# Editing a minibinder against a DUF4265 protein

The target is a DUF4265 domain-containing protein from Bacillales.

Target sequence: MCFSKRYVWIEAEIWPEGLSDCKDDNTDVIVVFPDRSKWIATVFTYQNIETVRQKNIQTGECMNGAYFALSNMVLVDIISRERIEQLIDHLIKHDNFQSVFNRYPDVDAEDDENYPGGFFITEESLSSLETLAQ

Starting binder: MREEVLRRIRESEDSELLAGFYRYILIYLKAFSGSKDSEKIEAIAAEIMLPVVEASDRGESNDAIRNFLRKRTAEALEERFGRKVFYASRSR

The two are predicted to dock like this:
């Protein structure tokens, strides 16, 4: 499919430690398509669901760990960019992507923003932290 | 506030980590607020970031700080931009 050049943004990649615990981790994943639609899901490893449950028992969150839920959760065996892109392509191929990822409303911001650059803070904005201090 | 936050990020021993936290807030507000008002977005990001800097200065764990910023960013999307976001803690 020629237009399948989607942009995949993985939250975990913005942290300095990266995807350091691939079997016990979670991350938001945002997919942007050429039509500028934005879709989000939160990907967990199966192992990480138990890790979060045990933490919630300790903190009292989610009824002392009695439940856990987010909109549009997806479970995988391992978190890596490769596995996440394989997941996305598989869901698209089998016509299940729209059932798993949630579409966010488009912003009316593409007038002067580089899409998907308008989705993300431009490199200029981040590299110019000093200019933001004006 | 924004200038103070940027100064504290630049001067920190953990400046790259703090910049990553600030980037998270800005990315999510810009992507999901439905707003083109960059000045409002940046002001709100600085409001969220200030306690993050202070938590880092106190030596709070990165997991705790990331949980806090996810929560505050989701709350700001709802409270300041009307975008309902379901939040649940998913840090270790």
């Amino acid at each position: 499919m020629c237009f399948s050049k989607r942009y995949v943004w993985i939250e975990a990649e913005i942290w300095p430690e990266g995807l350091s615990d691939c079997k016990d981790d979670n991350t938001d994943v945002i997919v942007v398509f050429p039509d500028r639609s934005k879709w989000i899901a939160t990907v967990f490893t199966y192992q990480n669901i138990e890790t979060v449950r045990q933490k919630n028992i300790q903190t009292g969150e989610c009824m002392n760990g009695a439940y856990f839920a987010l909109s549009n959760m997806v479970l995988v065996d391992i978190i890596s960019r490769e596995r996440i892109e394989q997941l996305i392509d598989h869901l698209i191929k089998h016509d299940n992507f729209q059932s798993v990822f949630n579409r966010y409303p488009d912003v009316d911001a593409e007038d002067d923003e580089n899409y998907p650059g308008g989705f993300f803070i431009t490199e200029e904005s981040l590299s110019s932290l000093e200019t933001l201090a004006q | 506030m924004r200038e103070e936050v940027l100064r504290r990020i630049r001067e920190s021993e953990d400046s790259e980590l703090l910049a990553g936290f600030y980037r998270y807030i800005l990315i999510y507000l810009k992507a999901f607020s439905g707003s083109k008002d960059s000045e409002k977005i940046e002001a709100i990001a600085a409001e969220i970031m200030l306690p993050v800097v202070e938590a880092s200065d106190r030596g709070e764990s990165n997991d705790a700080i990331r949980n806090f910023l996810r929560k505050r960013t989701a709350e700001a999307l709802e409270e300041r931009f009307g975008r309902k976001v379901f939040y649940a803690s998913r840090s270790r």

All structures and binding effects here come from computation rather than measurement.

## S89E and R90K

In the binder's tail, Ser89 hydrogen-bonds to target Lys55, while Arg90 forms salt bridges with target Glu11 and Asp28. The variant ranks higher and becomes the baseline.

Glu89 pairs with target Lys55, though near the like-charged Glu61, and Lys90 only grazes the surface. Binder Tyr24 gains a hydrogen bond to target Glu11, so the benefit may be partly indirect.

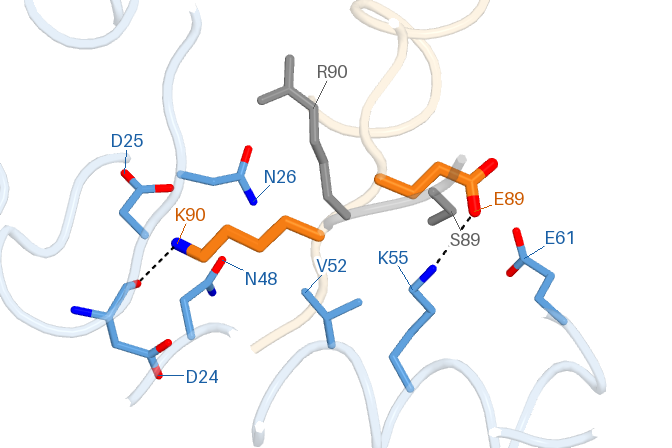
R90K and S89E near target Asn26, Lys55 and Glu61, with old side chains gray, new ones orange and target residues blue. Here and below, any dashes link polar atoms that lie close in one sampled model; the discussion ignores those that don't recur across predictions.

## F32H and G34R

Binder Phe32, on helix 2, rests against target Trp9, Ile30, Ile40 and Tyr104; nearby Gly34 makes little contact. This pair comes out far behind in the prediction.

The binder shifts, and neither new side chain finds much to hold. A smaller, more polar histidine probably suits this hydrophobic patch poorly, though losing glycine's flexibility could also matter.

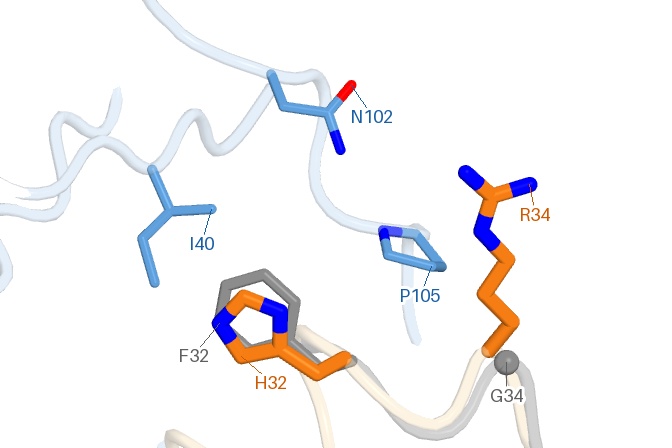
F32H and G34R with target Ile40, Asn102 and Pro105, the old binder overlaid on the new pose.

## Y28K and S33Y

On helix 2, Tyr28 touches target Trp9 and hydrogen-bonds to target Asp28, while Ser33 has no steady partner. The variant is inferior by the score.

Lys28 still reaches both target residues, now through a salt bridge to Asp28. Charge pairing may be a poor substitute for a rigid ring, although Tyr33, still unengaged, could share the blame.

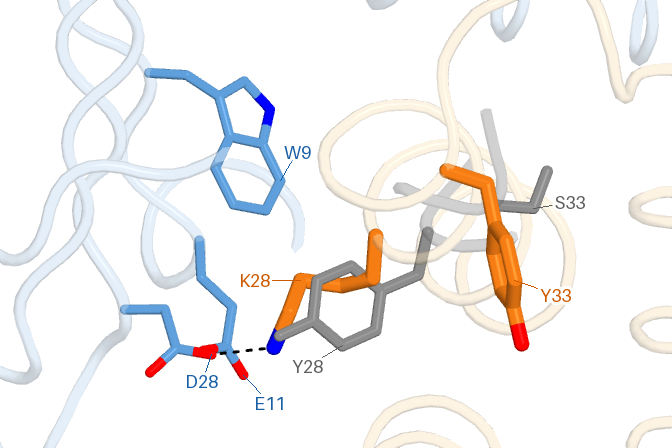
Y28K and S33Y with target Trp9, Glu11 and Asp28.

## R23E and R70A

Binder Arg23 contacts target Leu126 and Glu130. Arg70, on helix 4, pairs with target Glu11, leans on Trp15 and hydrogen-bonds to Asn26. Replacing both is computed to be strongly unfavorable.

In a shifted pose, Glu23 reaches target Trp9, Ala70 holds nothing, and binder Tyr24 loses contacts. Stripping positive charge likely hurts against this acidic target.

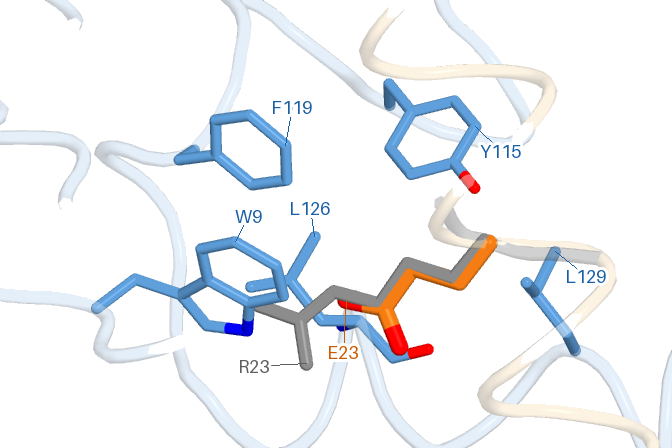
R23E with target Trp9 and Leu126, the old binder overlaid on the new pose.

## K84R and S91G

Tail residues Lys84 and Ser91 only brush target Tyr104 and Lys55, respectively. The variant ranks lower.

Arg84 has no lasting contact and Gly91 remains peripheral, so local contacts explain little. Farther away, binder Arg23 lets go of target Leu126 and Glu130.

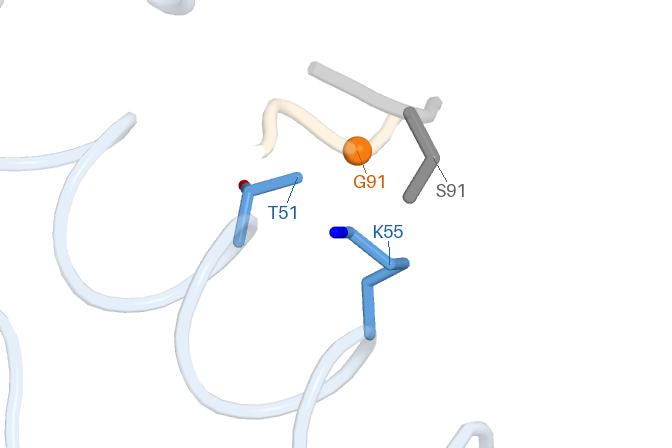
S91G beside target Thr51 and Lys55.

## R70A and K90R

Binder Arg70 engages target Glu11, Trp15 and Asn26, whereas Lys90 skims target Asn26 and Val52. The prediction puts this variant behind the baseline.

The pose moves, and Arg90 bridges to target Glu11 and Asp28. That apparently cannot make up for Ala70's lack of contacts and binder Tyr24's lost hydrogen bond.

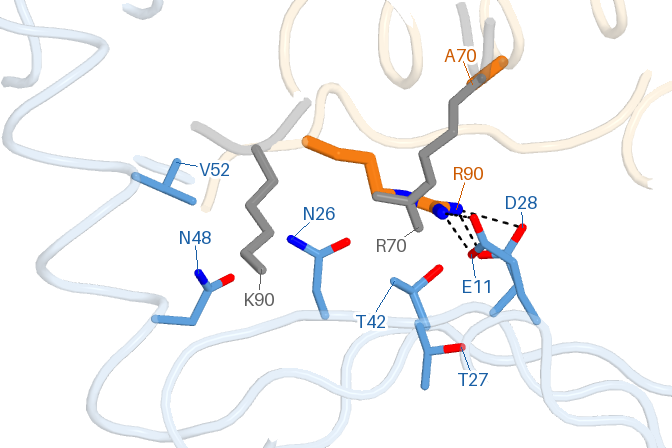
K90R and R70A around target Glu11, Asn26 and Asp28.

## F86L and R92P

In the tail, Phe86 grazes target Ser71, and Arg92 bonds to target Asp25 and the Leu19 backbone. These edits are computed to be unfavorable.

The binder repositions, with Leu86 against target Asn102 and the Pro92 backbone bonded to target Lys55. Losing the terminal salt bridge is a plausible cost.

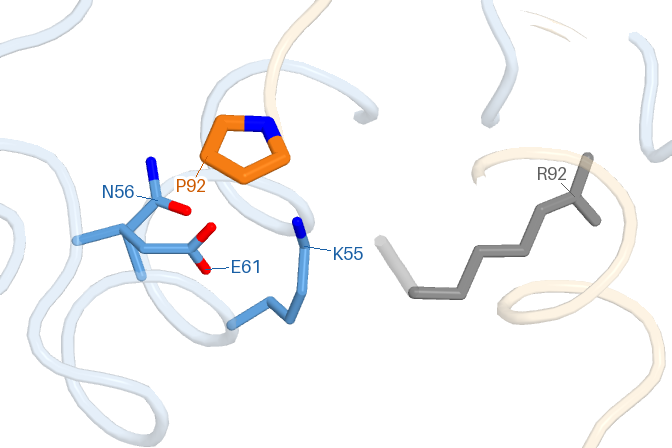
R92P near target Lys55, Asn56 and Glu61, the old binder overlaid on the new pose.

## S38D and R83Y

Ser38, on helix 3, has no stable target contact; loop residue Arg83 touches target Tyr104 and bonds to the Pro105 backbone. The variant is superior by the score, and both edits carry forward.

Asp38 now meets target Leu126, and Tyr83 lies against target Pro105. The backbone of binder Phe32 switches its hydrogen bond from target Tyr104 to Lys38. Helix 2 may sit better, though neither edit can be credited alone.

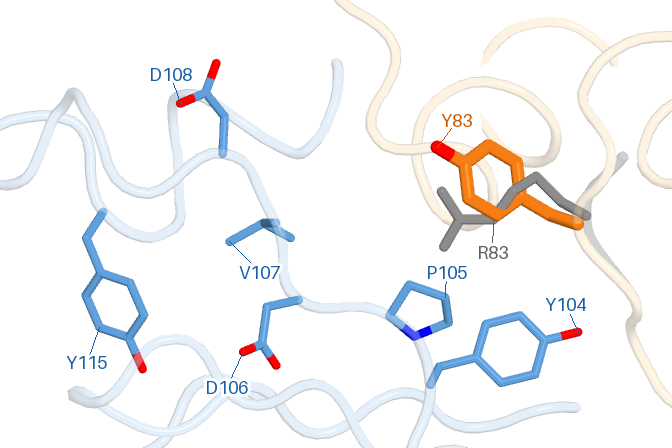
R83Y beside target Tyr104 and Pro105.

## Y24F and I41M

Binder Tyr24, on helix 2, nestles against target Ile14 and Trp15 and hydrogen-bonds to Glu11. Ile41, on helix 3, has no steady target contact. This variant ranks far lower.

Phe24 preserves the packing but cannot make the bond, and Met41 stays unengaged. The missing hydroxyl is the likelier cause, although methionine might disturb the binder's own packing.

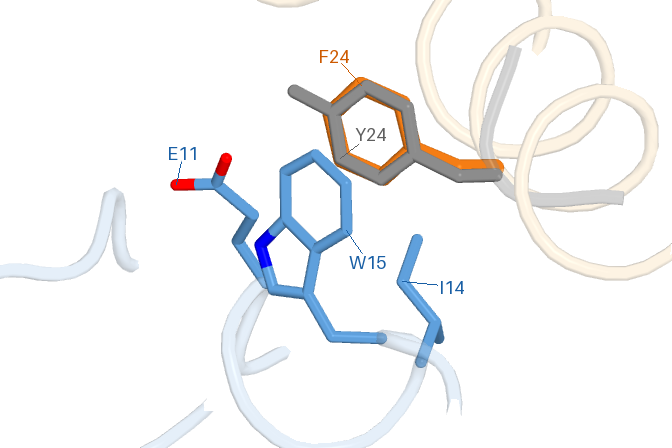
Y24F among target Glu11, Ile14 and Trp15.

## R23Y and I27V

Along helix 2, Arg23 now touches target Leu129, and Ile27 fits against target Trp9, Ile14 and Ile121. By the score, the variant is markedly inferior.

Tyr23 reaches target Ile14, Ile121 and Leu126, but Val27 retains only Trp9. The added ring seemingly fails to offset a shorter hydrophobic side chain, a lost positive charge, or both.

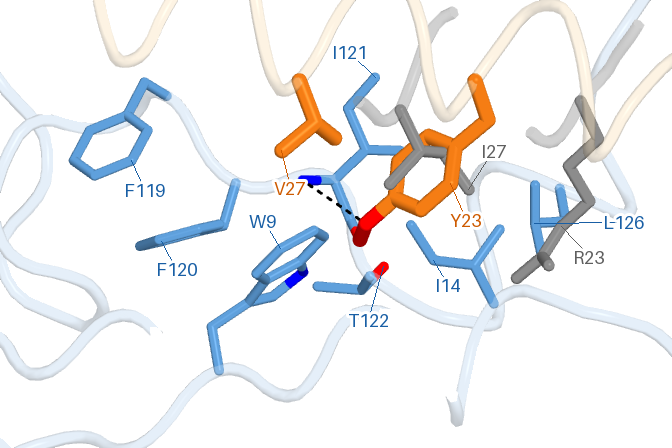
R23Y and I27V with target Trp9, Ile14, Ile121 and Leu126.

## K36E and V85M

In the binder's loops, Lys36 forms a salt bridge with target Asp108, and Val85 rests on target Tyr104. The pair is computed to be highly unfavorable.

Glu36 lands near target Asp111, suggesting that repulsion has replaced attraction. Met85 also gives up the Tyr104 contact and scarcely reaches target Asp28.

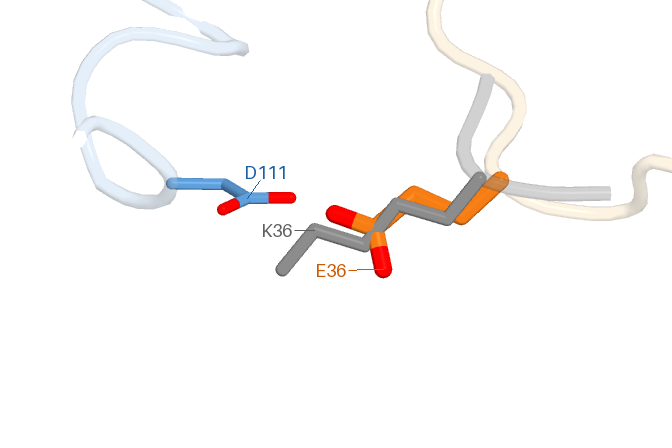
K36E near target Asp111, the old binder overlaid on the new pose.

## F32W and R66V

Binder Phe32 contacts target Trp9, Asp28, Ile30 and Ile40. Arg66, on helix 4, lies on target Trp15 and bonds to Asp25 and the Leu19 backbone. The variant comes out behind in the prediction.

Trp32 hydrogen-bonds to target Asp28 but leaves Trp9 and Ile30, while Val66 keeps only target Trp15. Either the bulkier ring's fit or the lost arginine bonds could be responsible.

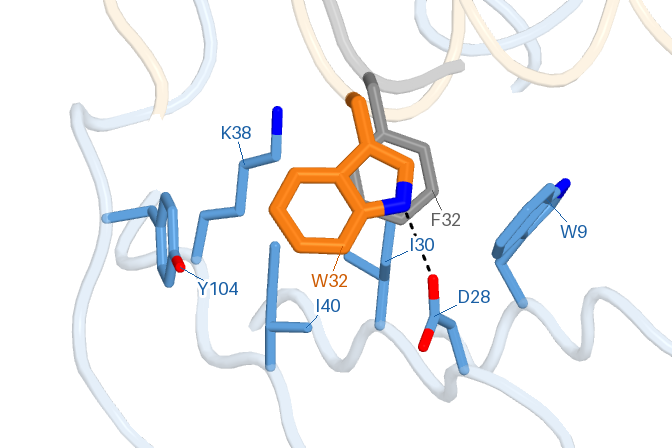
F32W among target Trp9, Asp28, Ile30 and Ile40.

## Y28F and R70A

Binder Tyr28 hydrogen-bonds to target Asp28, and binder Arg70 bonds to target Glu11 and Asn26. With both replaced, the design ranks far lower.

The model cannot place this binder reliably, so its new contacts are unknown. Removing neighboring polar anchors together may leave too little to orient it.

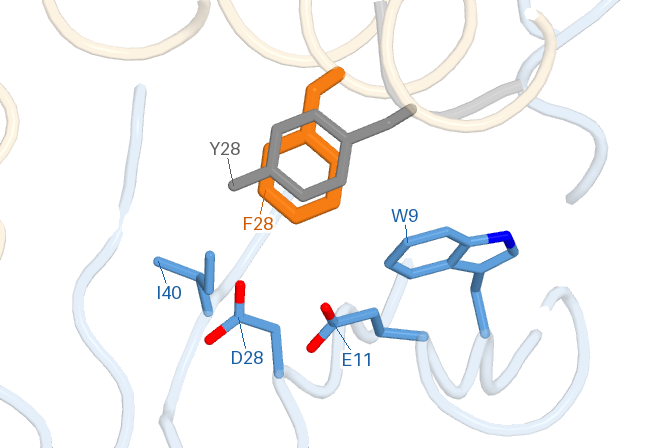
Y28F with target Trp9, Glu11, Asp28 and Ile40.

## R23M and K36E

Binder Arg23 leans on target Leu129, while Lys36 pairs with target Asp108. The result is far inferior by the score.

Met23 finds target Ile121, but Glu36 loses the salt bridge, and binder Tyr24 loses its bond to target Glu11. As with the earlier K36E variant, added negative charge beside an acidic loop is a likely liability.

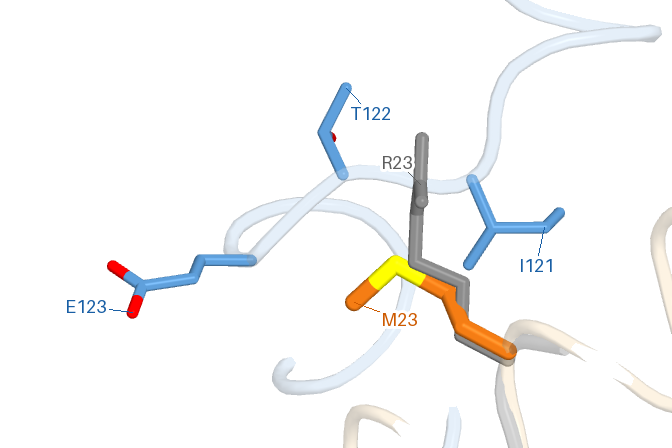
R23M near target Ile121, Thr122 and Glu123, the old binder overlaid on the new pose.

## L69I and E89S

Leu69, on helix 4, touches target Trp15, and tail residue Glu89 no longer has a steady partner. This variant comes out ahead in the prediction and becomes the baseline.

Ile69 keeps the tryptophan contact, and the restored Ser89 meets target Phe68. Binder Leu26 and Ile41 gain contacts with target Ser128 and Leu126, respectively. Broader packing or shedding an unpaired negative charge may explain the gain.

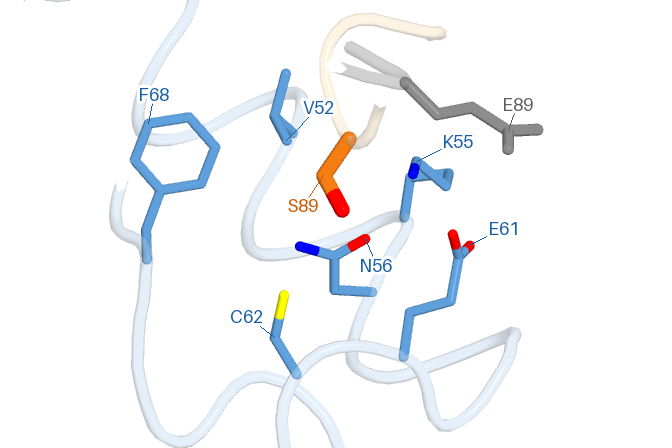
E89S near target Lys55, Glu61 and Phe68.

## R2S and E42M

Arg2, on helix 1, lightly touches target Ser127 and Ser128, while Glu42, on helix 3, hydrogen-bonds to both. The variant ranks about level, and the baseline stays.

Ser2 loses contact, and Met42 settles against target Leu132. New hydrophobic packing may balance the lost hydrogen bonds.

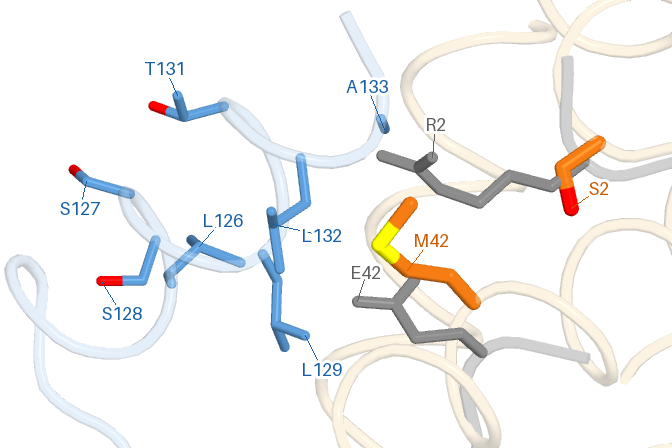
E42M and R2S with target Ser127, Ser128 and Leu132.

## The final design and what the target wants

The best design carries S38D, L69I, R83Y and R90K, with position 89 back to serine. It ranks far higher than the start, and its interface is confidently predicted.

Final binder: MREEVLRRIRESEDSELLAGFYRYILIYLKAFSGSKDDEKIEAIAAEIMLPVVEASDRGESNDAIRNFIRKRTAEALEERFGYKVFYASKSR

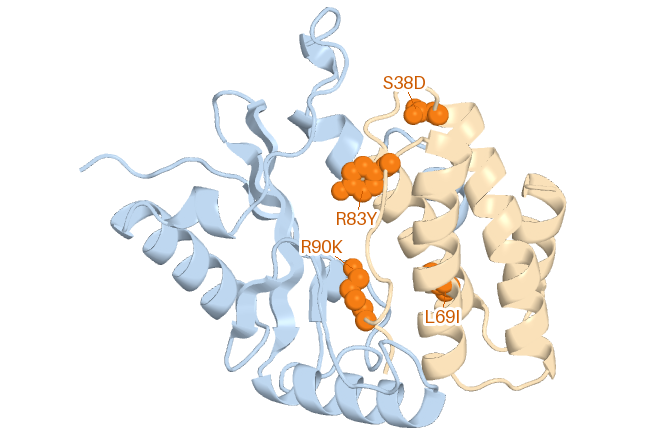
The final complex, with the target pale blue, the binder pale orange and side chains that differ from the start as orange spheres.

The predictions favor an aromatic, hydrophobic face on binder helix 2: Phe21 against target Trp15, Ile27 against target Ile14, and Phe32 against target Trp9, Ile30 and Ile40. Tyrosines suit binder positions 24 and 28, combining ring packing with hydrogen bonds to target Glu11 and Asp28.

Around that face, they favor positive charge. Binder Arg70 pairs with target Glu11, Arg66 and Arg92 with target Asp25, and Lys90 with target Asp28. Binder positions 2 and 42 appear more tolerant.

Because the edits came in pairs, single-residue lessons remain inferences. Still, the predictions argue against acidic residues at binder positions 23 and 36, removing the tyrosine hydroxyls, shortening Ile27, swapping Phe32 for histidine or tryptophan, and cutting Arg70 back to alanine.